The target is an SGNH/GDSL hydrolase family protein from Actinomycetes.

Target sequence: MRYVALGDSFTEGVGDPAPGGGLRGWADLVAAGLAAGRDEPVHYANLAIRGRLIDQIVDQQLPAALALEPAPTVMTFNGGGNDMMRAGWDTGHVVDLCLRVVAATADAGVSLIMLSGPDPTARLPRGRVFADRADAMMAALHDLGERHDHVTFVHNYGDAEMRRAAYWSPDRLHLNPLGHSRVAARVLTAMGVPTDLPRDDAPDPSAPGVLGEARYVATYVLPWLARRLTGRSSGDGREPKHPGWVEVPRASSL

Starting minibinder sequence: GVSEENLEIVAENIAMFFGMDDEDEEDTLEQIESIAKESGDDMEKILKELLKLLFKLIIKYHR

Modelled complex:
């Protein structure tokens, strides 16, 4: 099995630091879950880069993924979350890009798992624009697995449990390790792969006071806005975590 | 210099963070535009004034 992941910070694993440095994330956990109990190695690539817009994912990561040697057998795809926070949003354009991924994976004989991102709006003050854009995208895409035999849709945006603060990192935009674990468990379950990954049973943290909000804004919001003021992205100059195939260690080989 | 497009993006992000309606978002954009106009190309001054704005908004919208 050759698994390739495409996307942005959600798929890169931002919010889930790995032991020894770098990022883990749900895609690493899916790769490990696929390797568990297999006699054959699982090969894994992860082309995701934080800050990427869906045009960049589809125009750059998709052809790179399909050009891997040997070819992928399974792909996960996620995109559009960064786009929802920008001027020039066009639901039809974003949907067309997702449908290009569906068509390209069908033509290549690749099984596609398409994910919506989890809903961040419970801890971000409600942005009607963001919610309207996410709702419109989901209305067009949530049933892709019913319409295409090679497609599985994992609807994280519709998962009410993942709206709880217990799953989110201090920046309130990225999942924490438990949140990534829940996404990985949902993906593995949708693939018919048994998993023991944790997916619930954490308490919500206490709501911050005014001083806690001030600290949050200075620590996370202001640097984020500074990049927006200059047209920069957190992904500028970054390379993918795994641009080519790596072999996934089996738990029994540790 | 900071482009008007980038100022609009920043205002949208602030409005989303604080749960603003369209009228308050437009007011926030005007304040950010005034900060940028008065600060010119001095990014450090822009960020200082932006942080002051964010603290005022925390007080106004605290939950």
């Amino acid at each position: 099995m050759r698994y390739v992941a495409l996307g942005d910070s959600f798929t890169e694993g931002v919010g889930d630091p790995a032991p020894g440095g770098g990022l883990r994330g749900w895609a690493d956990l899916v790769a490990a879950g696929l390797a568990a109990g297999r006699d054959e190695p699982v090969h894994y690539a992860n082309l995701a880069i934080r800050g990427r817009l869906i045009d960049q994912i589809v125009d750059q990561q998709l052809p790179a993924a399909l050009a891997l040697e040997p070819a992928p057998t399974v792909m996960t795809f996620n995109g559009g979350g960064n786009d929802m926070m920008r001027a020039g949003w066009d639901t039809g354009h974003v949907v067309d890009l997702c449908l290009r991924v569906v068509a390209a994976t069908a033509d290549a004989g690749v099984s596609l798992i398409m994910l919506s991102g989890p809903d961040p709006t419970a801890r971000l003050p409600r942005g009607r624009v963001f919610a309207d854009r996410a709702d419109a995208m989901m209305a067009a895409l949530h049933d892709l697995g019913e319409r295409h035999d090679h497609v599985t849709f994992v609807h994280n945006y519709g998962d009410a449990e993942m709206r709880r603060a217990a799953y989110w990192s201090p920046d309130r935009l990225h999942l924490n390790p438990l949140g990534h674990s829940r996404v990985a468990a949902r993906v593995l379950t949708a693939m018919g792969v048994p998993t023991d990954l944790p997916r619930d049973d954490a308490p919500d943290p206490s709501a911050p006071g005014v001083l806690g909000e001030a600290r949050y804004v200075a620590t996370y919001v202001l640097p984020w806005l500074a990049r927006r003021l200059t047209g920069r992205s957190s992904g500028d100059g970054r390379e993918p975590k795994h641009p080519g195939w790596v072999e996934v260690p089996r738990a029994s080989s540790l | 210099g900071v482009s008007e497009e980038n100022l609009e993006i920043v205002a949208e992000n602030i409005a989303m963070f604080f749960g603003m309606d369209d009228e308050d978002e437009e007011d926030t954009l005007e304040q950010i535009e005034s900060i940028a106009k008065e600060s010119g190309d001095d990014m450090e001054k822009i960020l200082k004034e932006l942080l002051k704005l964010l603290f005022k908004l925390i007080i106004k919208y605290h939950r």

Every structure and binding effect here is inferred by computation rather than observed in an experiment.

Q: The binder's E12, in helix 1, grazes the target's M85, R86 and A87. Which is predicted to bind more strongly, the E12->F candidate or the starting design?

A: The candidate appears stronger and becomes the incumbent. F12 packs against all three residues and adds the target's V129. A broad nonpolar ring probably covers this patch better than a carboxylate.

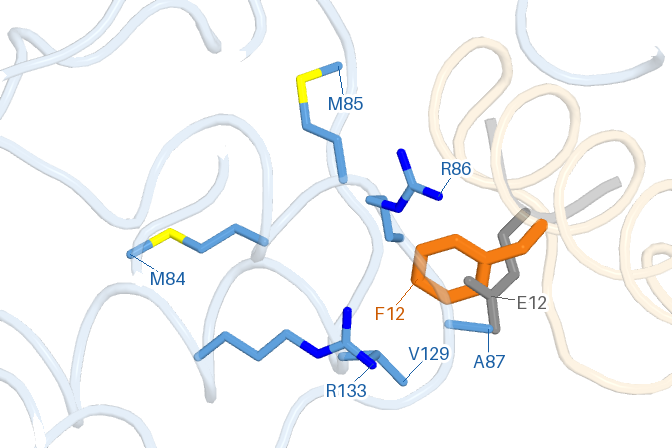
E12->F near the target's M85, R86, A87 and V129, with the old side chain gray, the new one orange and target residues blue. In every panel, a dashed line is a polar contact in that particular model; the text counts only contacts that most of the models share.

Q: Also in helix 1, F17 rests on the target's L124, Y216, V217 and V221. Suppose you are deciding whether to order F17->W: should it bind better or worse?

A: Worse; predicted binding drops. W17 keeps L124 and V221 but trades Y216 and V217 for M85, P125 and W224. The larger ring may not fit where phenylalanine sits.

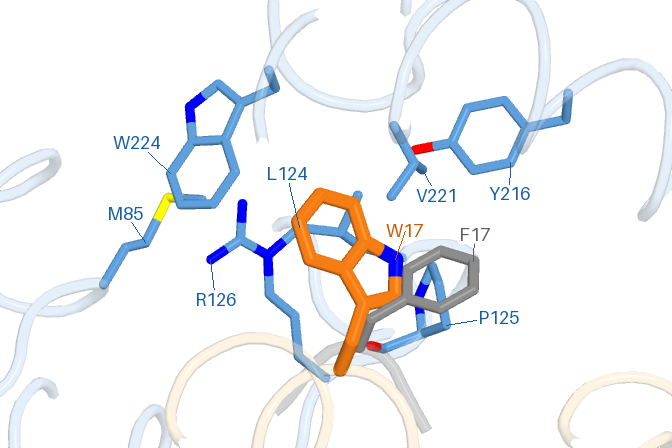
F17->W among the target's M85, L124, P125, V221 and W224.

Q: M43, in binder helix 3, only brushes the target's L229 and T230. Does computed binding drop with M43->A?

A: Yes, sharply. A43 has no steady target contact, and the binder's L50 loses the target's L222 and L225. Methionine may support the binder's own packing, holding helix 3 in place.

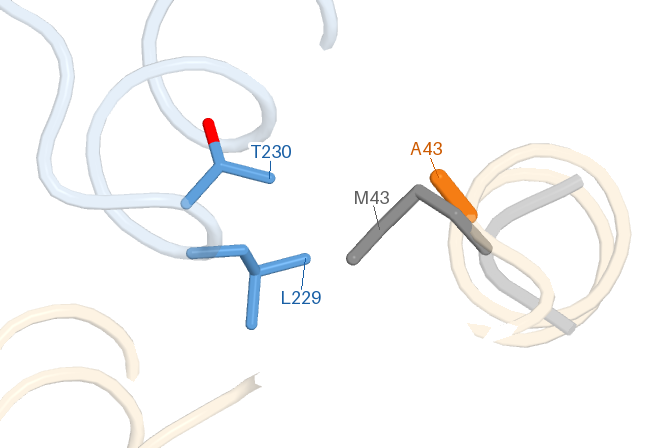
M43->A beside the target's L229 and T230.

Q: I9, in binder helix 1, lies against the target's R228. Does I9->E improve or worsen predicted binding?

A: It improves it, giving a new incumbent. E9 packs on the target's R86 and A87 instead and hydrogen-bonds to the A87 backbone. Contacts shift in helix 3 too, but the likely gain is a polar side chain finding a partner in this loop.

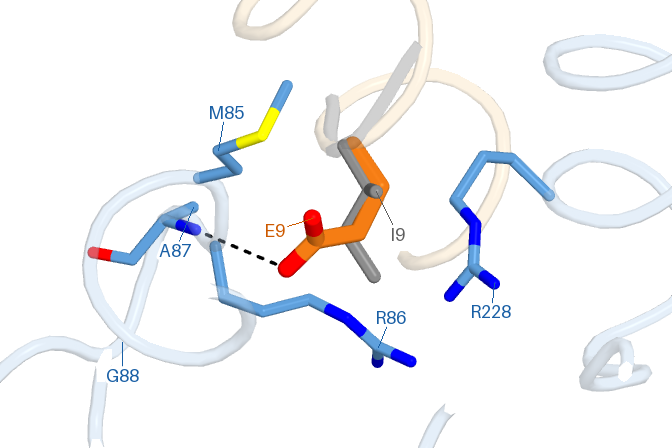
I9->E with the target's R86, A87 and R228.

Q: I14, in binder helix 1, sits on the target's L225. Is I14->W a modelled improvement or a regression?

A: A large regression. W14 still meets L225, but contacts rearrange around the binder's M16 and F18, and its L50 loses the target's L229. The bulky ring probably crowds a spot sized for isoleucine.

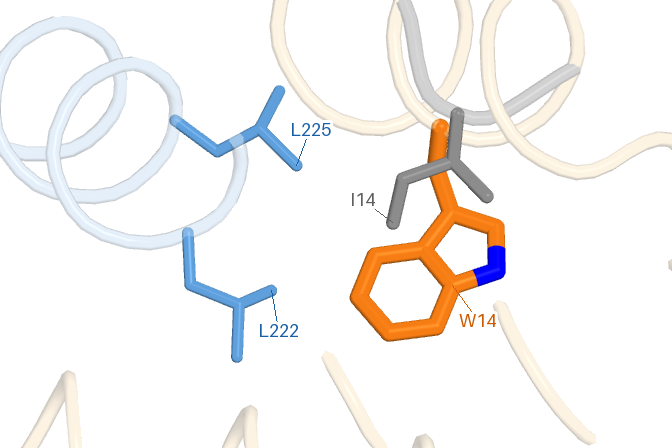
I14->W beside the target's L222 and L225.

Q: F18, in binder helix 1, skims the target's P125, while F55, in helix 3, packs on its A214. Which ranks higher in predicted binding, F18->M/F55->H or the incumbent?

A: The incumbent, by a wide margin. Both new residues keep much the same contacts, while the binder's M16 loses the target's R126, and M43 and L50 lose its L229. The interface may have shifted, but neither substitution can be blamed individually.

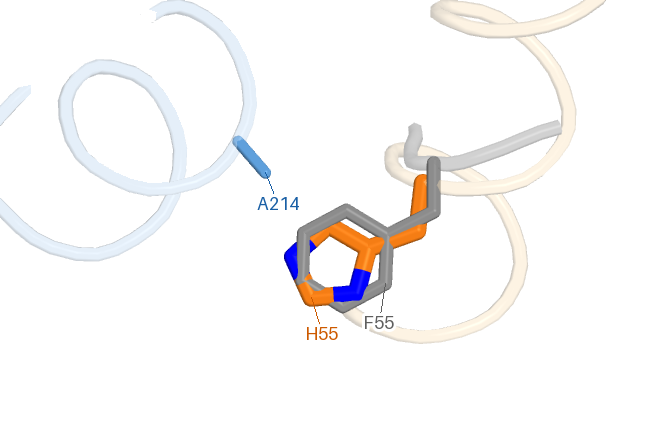
F55->H, one of the two substitutions, beside the target's A214.

Q: A36, in binder helix 2, has no lasting contact with the target. Would you expect A36->F to bind better or worse?

A: Worse, by the prediction. F36 reaches the target's L229, but the binder's M43 and L50 lose that residue, and M16 loses the target's R126. The ring seems to displace existing packing.

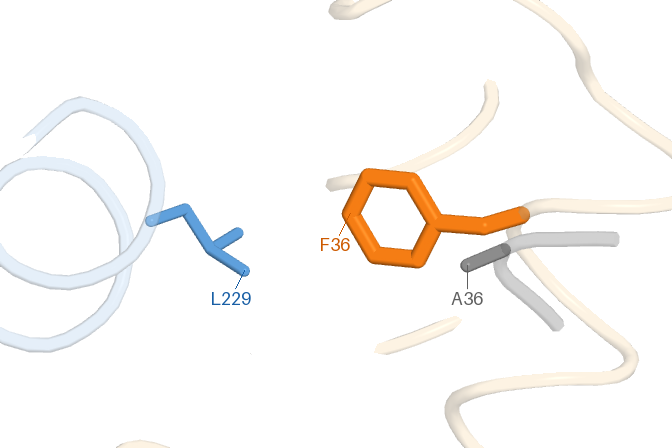
A36->F next to the target's L229.

Q: The binder's F17 now packs on the target's L124 and V221, and F55 on its A214. Does predicted binding drop with F17->M/F55->D?

A: No, it climbs, and this candidate becomes the incumbent. M17 keeps both partners, while D55 scarcely meets A214. The binder's M16 gains packing on the target's P125 and a backbone-to-backbone hydrogen bond with R126. Flexible methionine may let helix 1 settle against that loop, though neither substitution is tested alone.

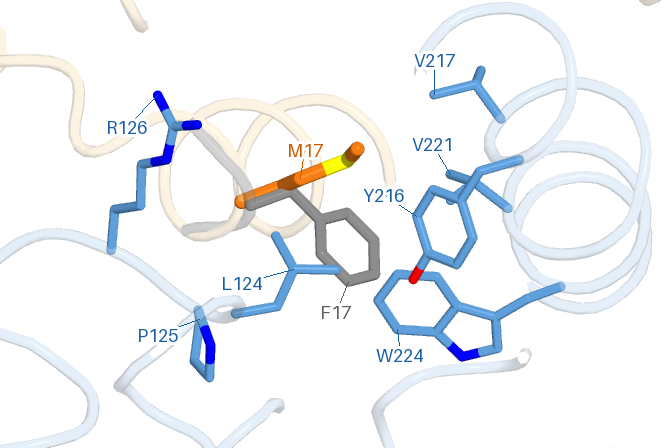
F17->M, one of the two substitutions, near the target's L124, P125, R126 and V221.

Q: In binder helix 1, L7 grazes the target's L229, while N13 hydrogen-bonds to the backbone of its M85 and packs on W224. Does L7->M/N13->Q help or hurt modelled binding?

A: It hurts. M7 remains marginal, and Q13 packs on W224 and R228 without the hydrogen bond. The longer amide may overshoot its partner, although the two substitutions' effects cannot be separated.

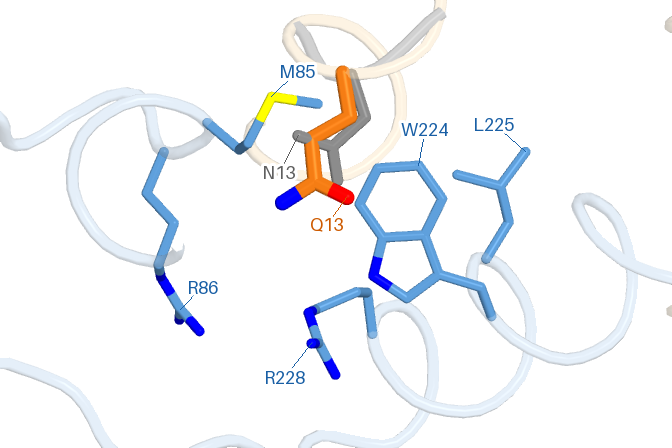
N13->Q, one of the two substitutions, among the target's M85, W224 and R228.

Q: Neither E4, in binder helix 1, nor D21, in a loop, steadily touches the target. Is E4->D/D21->S a predicted improvement or a regression?

A: A regression. The new residues also stay clear of the target, yet the binder's N13 loses its hydrogen bond, and M16 and M17 lose the target's V129 and L124, respectively. Direct contacts cannot explain this; the binder's own shape may change.

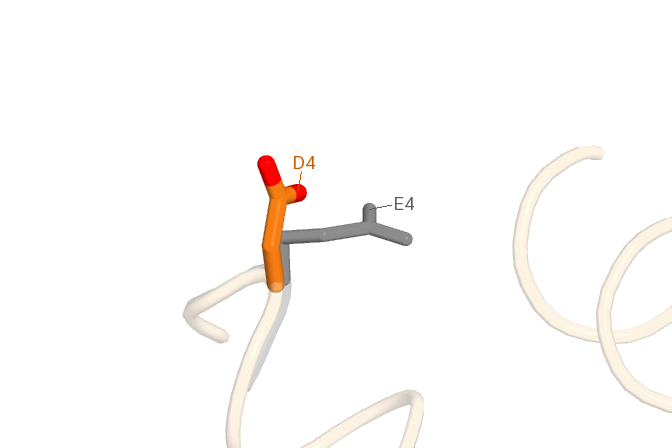
E4->D, one of the two substitutions, with no target residue near enough to draw.

Q: The binder's A36 still makes no steady target contact. Tried on the present incumbent, does A36->F rank above or below it in computed binding?

A: Below. F36 again packs on the target's L229, and this time the binder's Y61 loses a backbone hydrogen bond to the target's R126. In both backgrounds, the added contact comes with losses elsewhere.

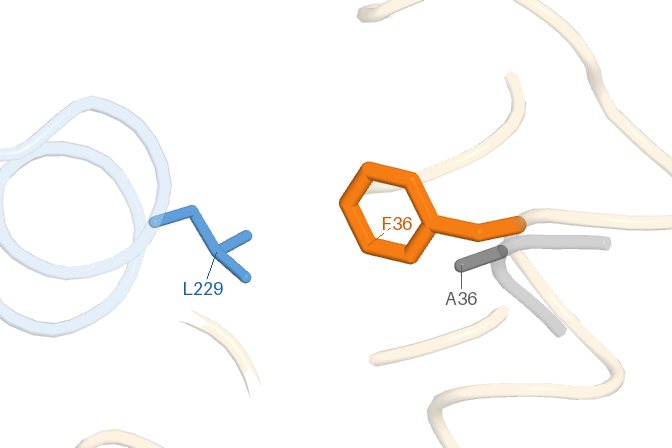
A36->F in the newer background, beside the target's L229.

Q: V2, in the binder's opening loop, lightly touches the target's L229. Should V2->I bind better or worse?

A: Neither; the prediction is about the same, so the incumbent stays. I2 packs on L229, but a contact from a presumably mobile chain end may be worth little.

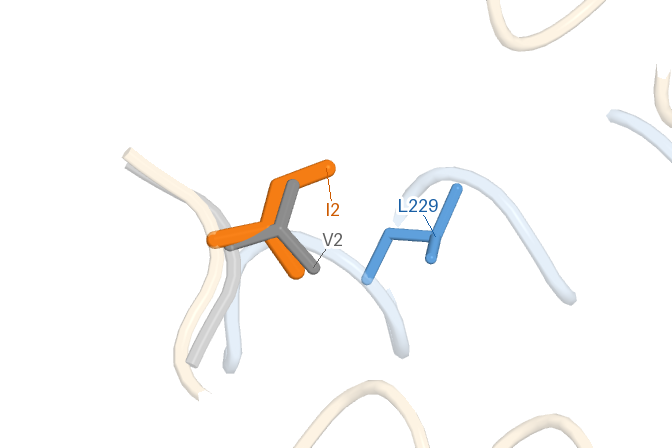
V2->I near the target's L229.

Q: The binder's N13 hydrogen-bonds to the target's M85 backbone and rests on its W224. Does modelled binding drop with N13->D?

A: Yes. D13 forms a salt bridge with the target's R228 and packs on W224, L225 and R228, but the M85 bond disappears, as do the binder's M16 contacts with P125, R126 and V129. Aspartate lacks asparagine's side-chain hydrogen-bond donor, and the salt bridge apparently cannot compensate.

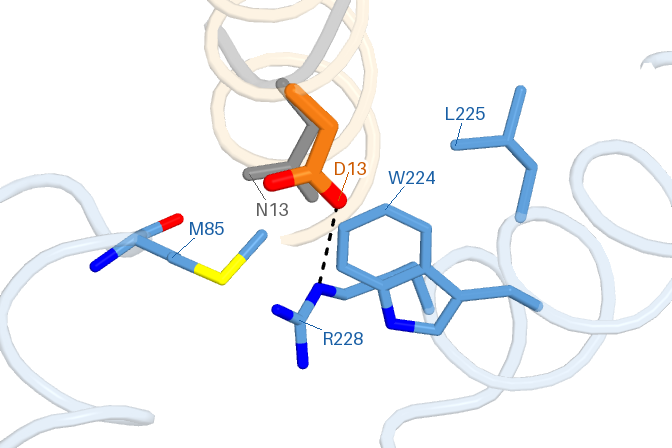
N13->D among the target's M85, W224, L225 and R228.

Q: V10, in binder helix 1, nestles against the target's L225, R228 and L229. Does V10->Q improve or worsen predicted binding?

A: It worsens it greatly. The candidate cannot be placed reliably on the target, so its contacts are unknown. A longer, polar side chain probably fits poorly against the two leucines.

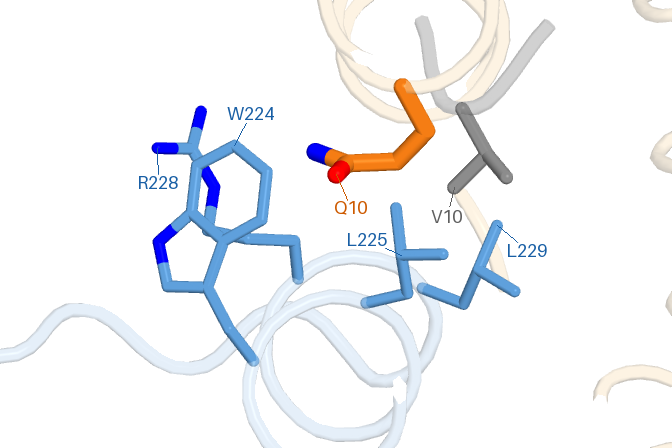
V10->Q near the target's L225, R228 and L229.

Q: L51, in binder helix 3, lies on the target's A218 and L222. Is L51->I a computed step forward or back?

A: A large step back. I51 keeps only L222, and the binder's N13 and M16 lose their hydrogen bonds to the target's backbone. Isoleucine branches closer to the main chain, which may spoil the fit enough to shift the whole binder.

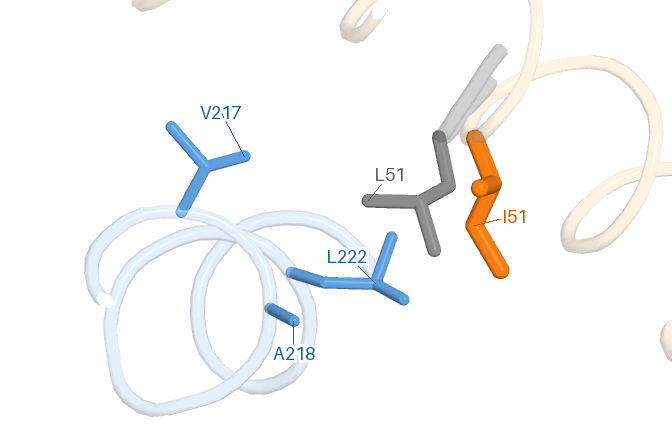
L51->I beside the target's A218 and L222.

Q: The binder's F18 now just brushes the target's R126. Which is predicted to bind more strongly, F18->Y or the incumbent?

A: Neither; they look equivalent, and F18 stays. Y18 only skims R126 and V217, so its hydroxyl seems to find no useful partner.

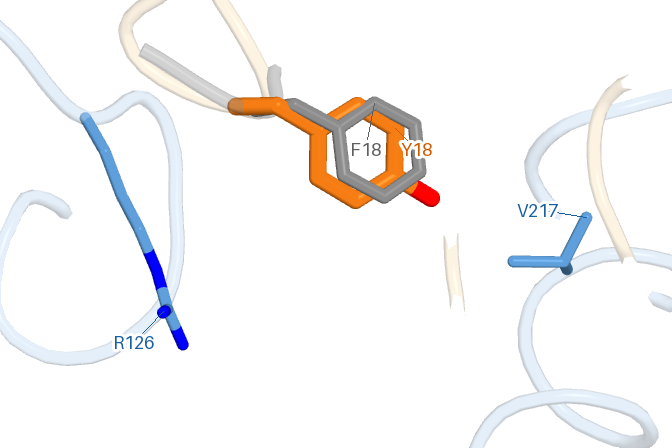
F18->Y near the target's R126 and V217.

Q: The binder's L7 makes glancing contact with the target's L229. Would you expect L7->F to bind better or worse?

A: Worse; predicted binding falls. F7 packs on L229 with no evident loss elsewhere, so the contacts do not explain the drop.

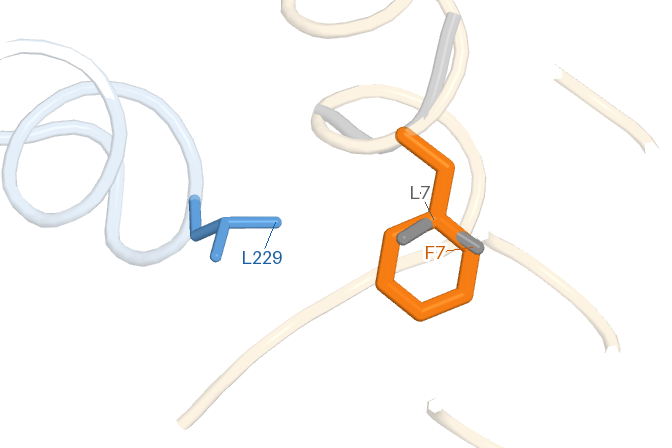
L7->F beside the target's L229.

The best design overall carries I9->E/E12->F/F17->M/F55->D. Its interface is modelled confidently, and it is predicted to bind far better than the start.

Final sequence: GVSEENLEEVAFNIAMMFGMDDEDEEDTLEQIESIAKESGDDMEKILKELLKLLDKLIIKYHR

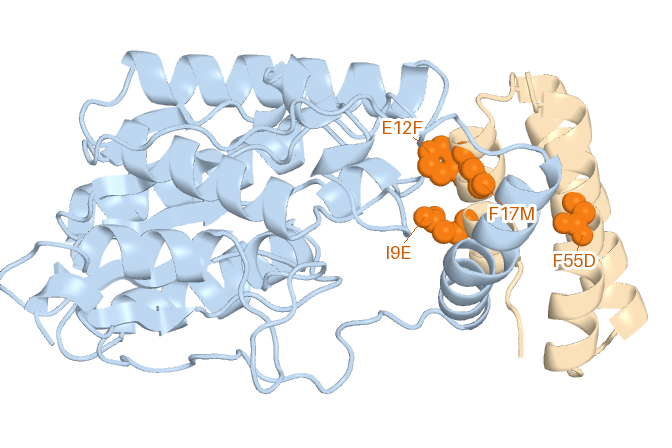
The final complex, with the target pale blue, the binder pale orange and side chains that differ from the start as orange spheres.

The predictions favor a binder that covers the target's largely nonpolar helical surface from V210 to L229 with well-fitted aliphatic side chains. Binder V10, I14 and M17 do this from helix 1, and L47, L50, L51, L54 and I58 from helix 3. Shape appears to matter, with leucine preferred over isoleucine at 51, and M43 is worth keeping despite its slight contact.

At the target's loops, the predictions favor an aromatic ring at binder position 12, against R86, A87 and V129, along with hydrogen bonds to the target's backbone: E9 to A87, N13 to M85, and M16 to R126.

They disfavor tryptophan at binder positions 14 and 17, glutamine at 10, trading the amide at 13 for a charge, and phenylalanine at 7 or 36. Reaching for more contact with the target's L229 brings no predicted gain in any candidate that does so from positions 2, 7 or 36.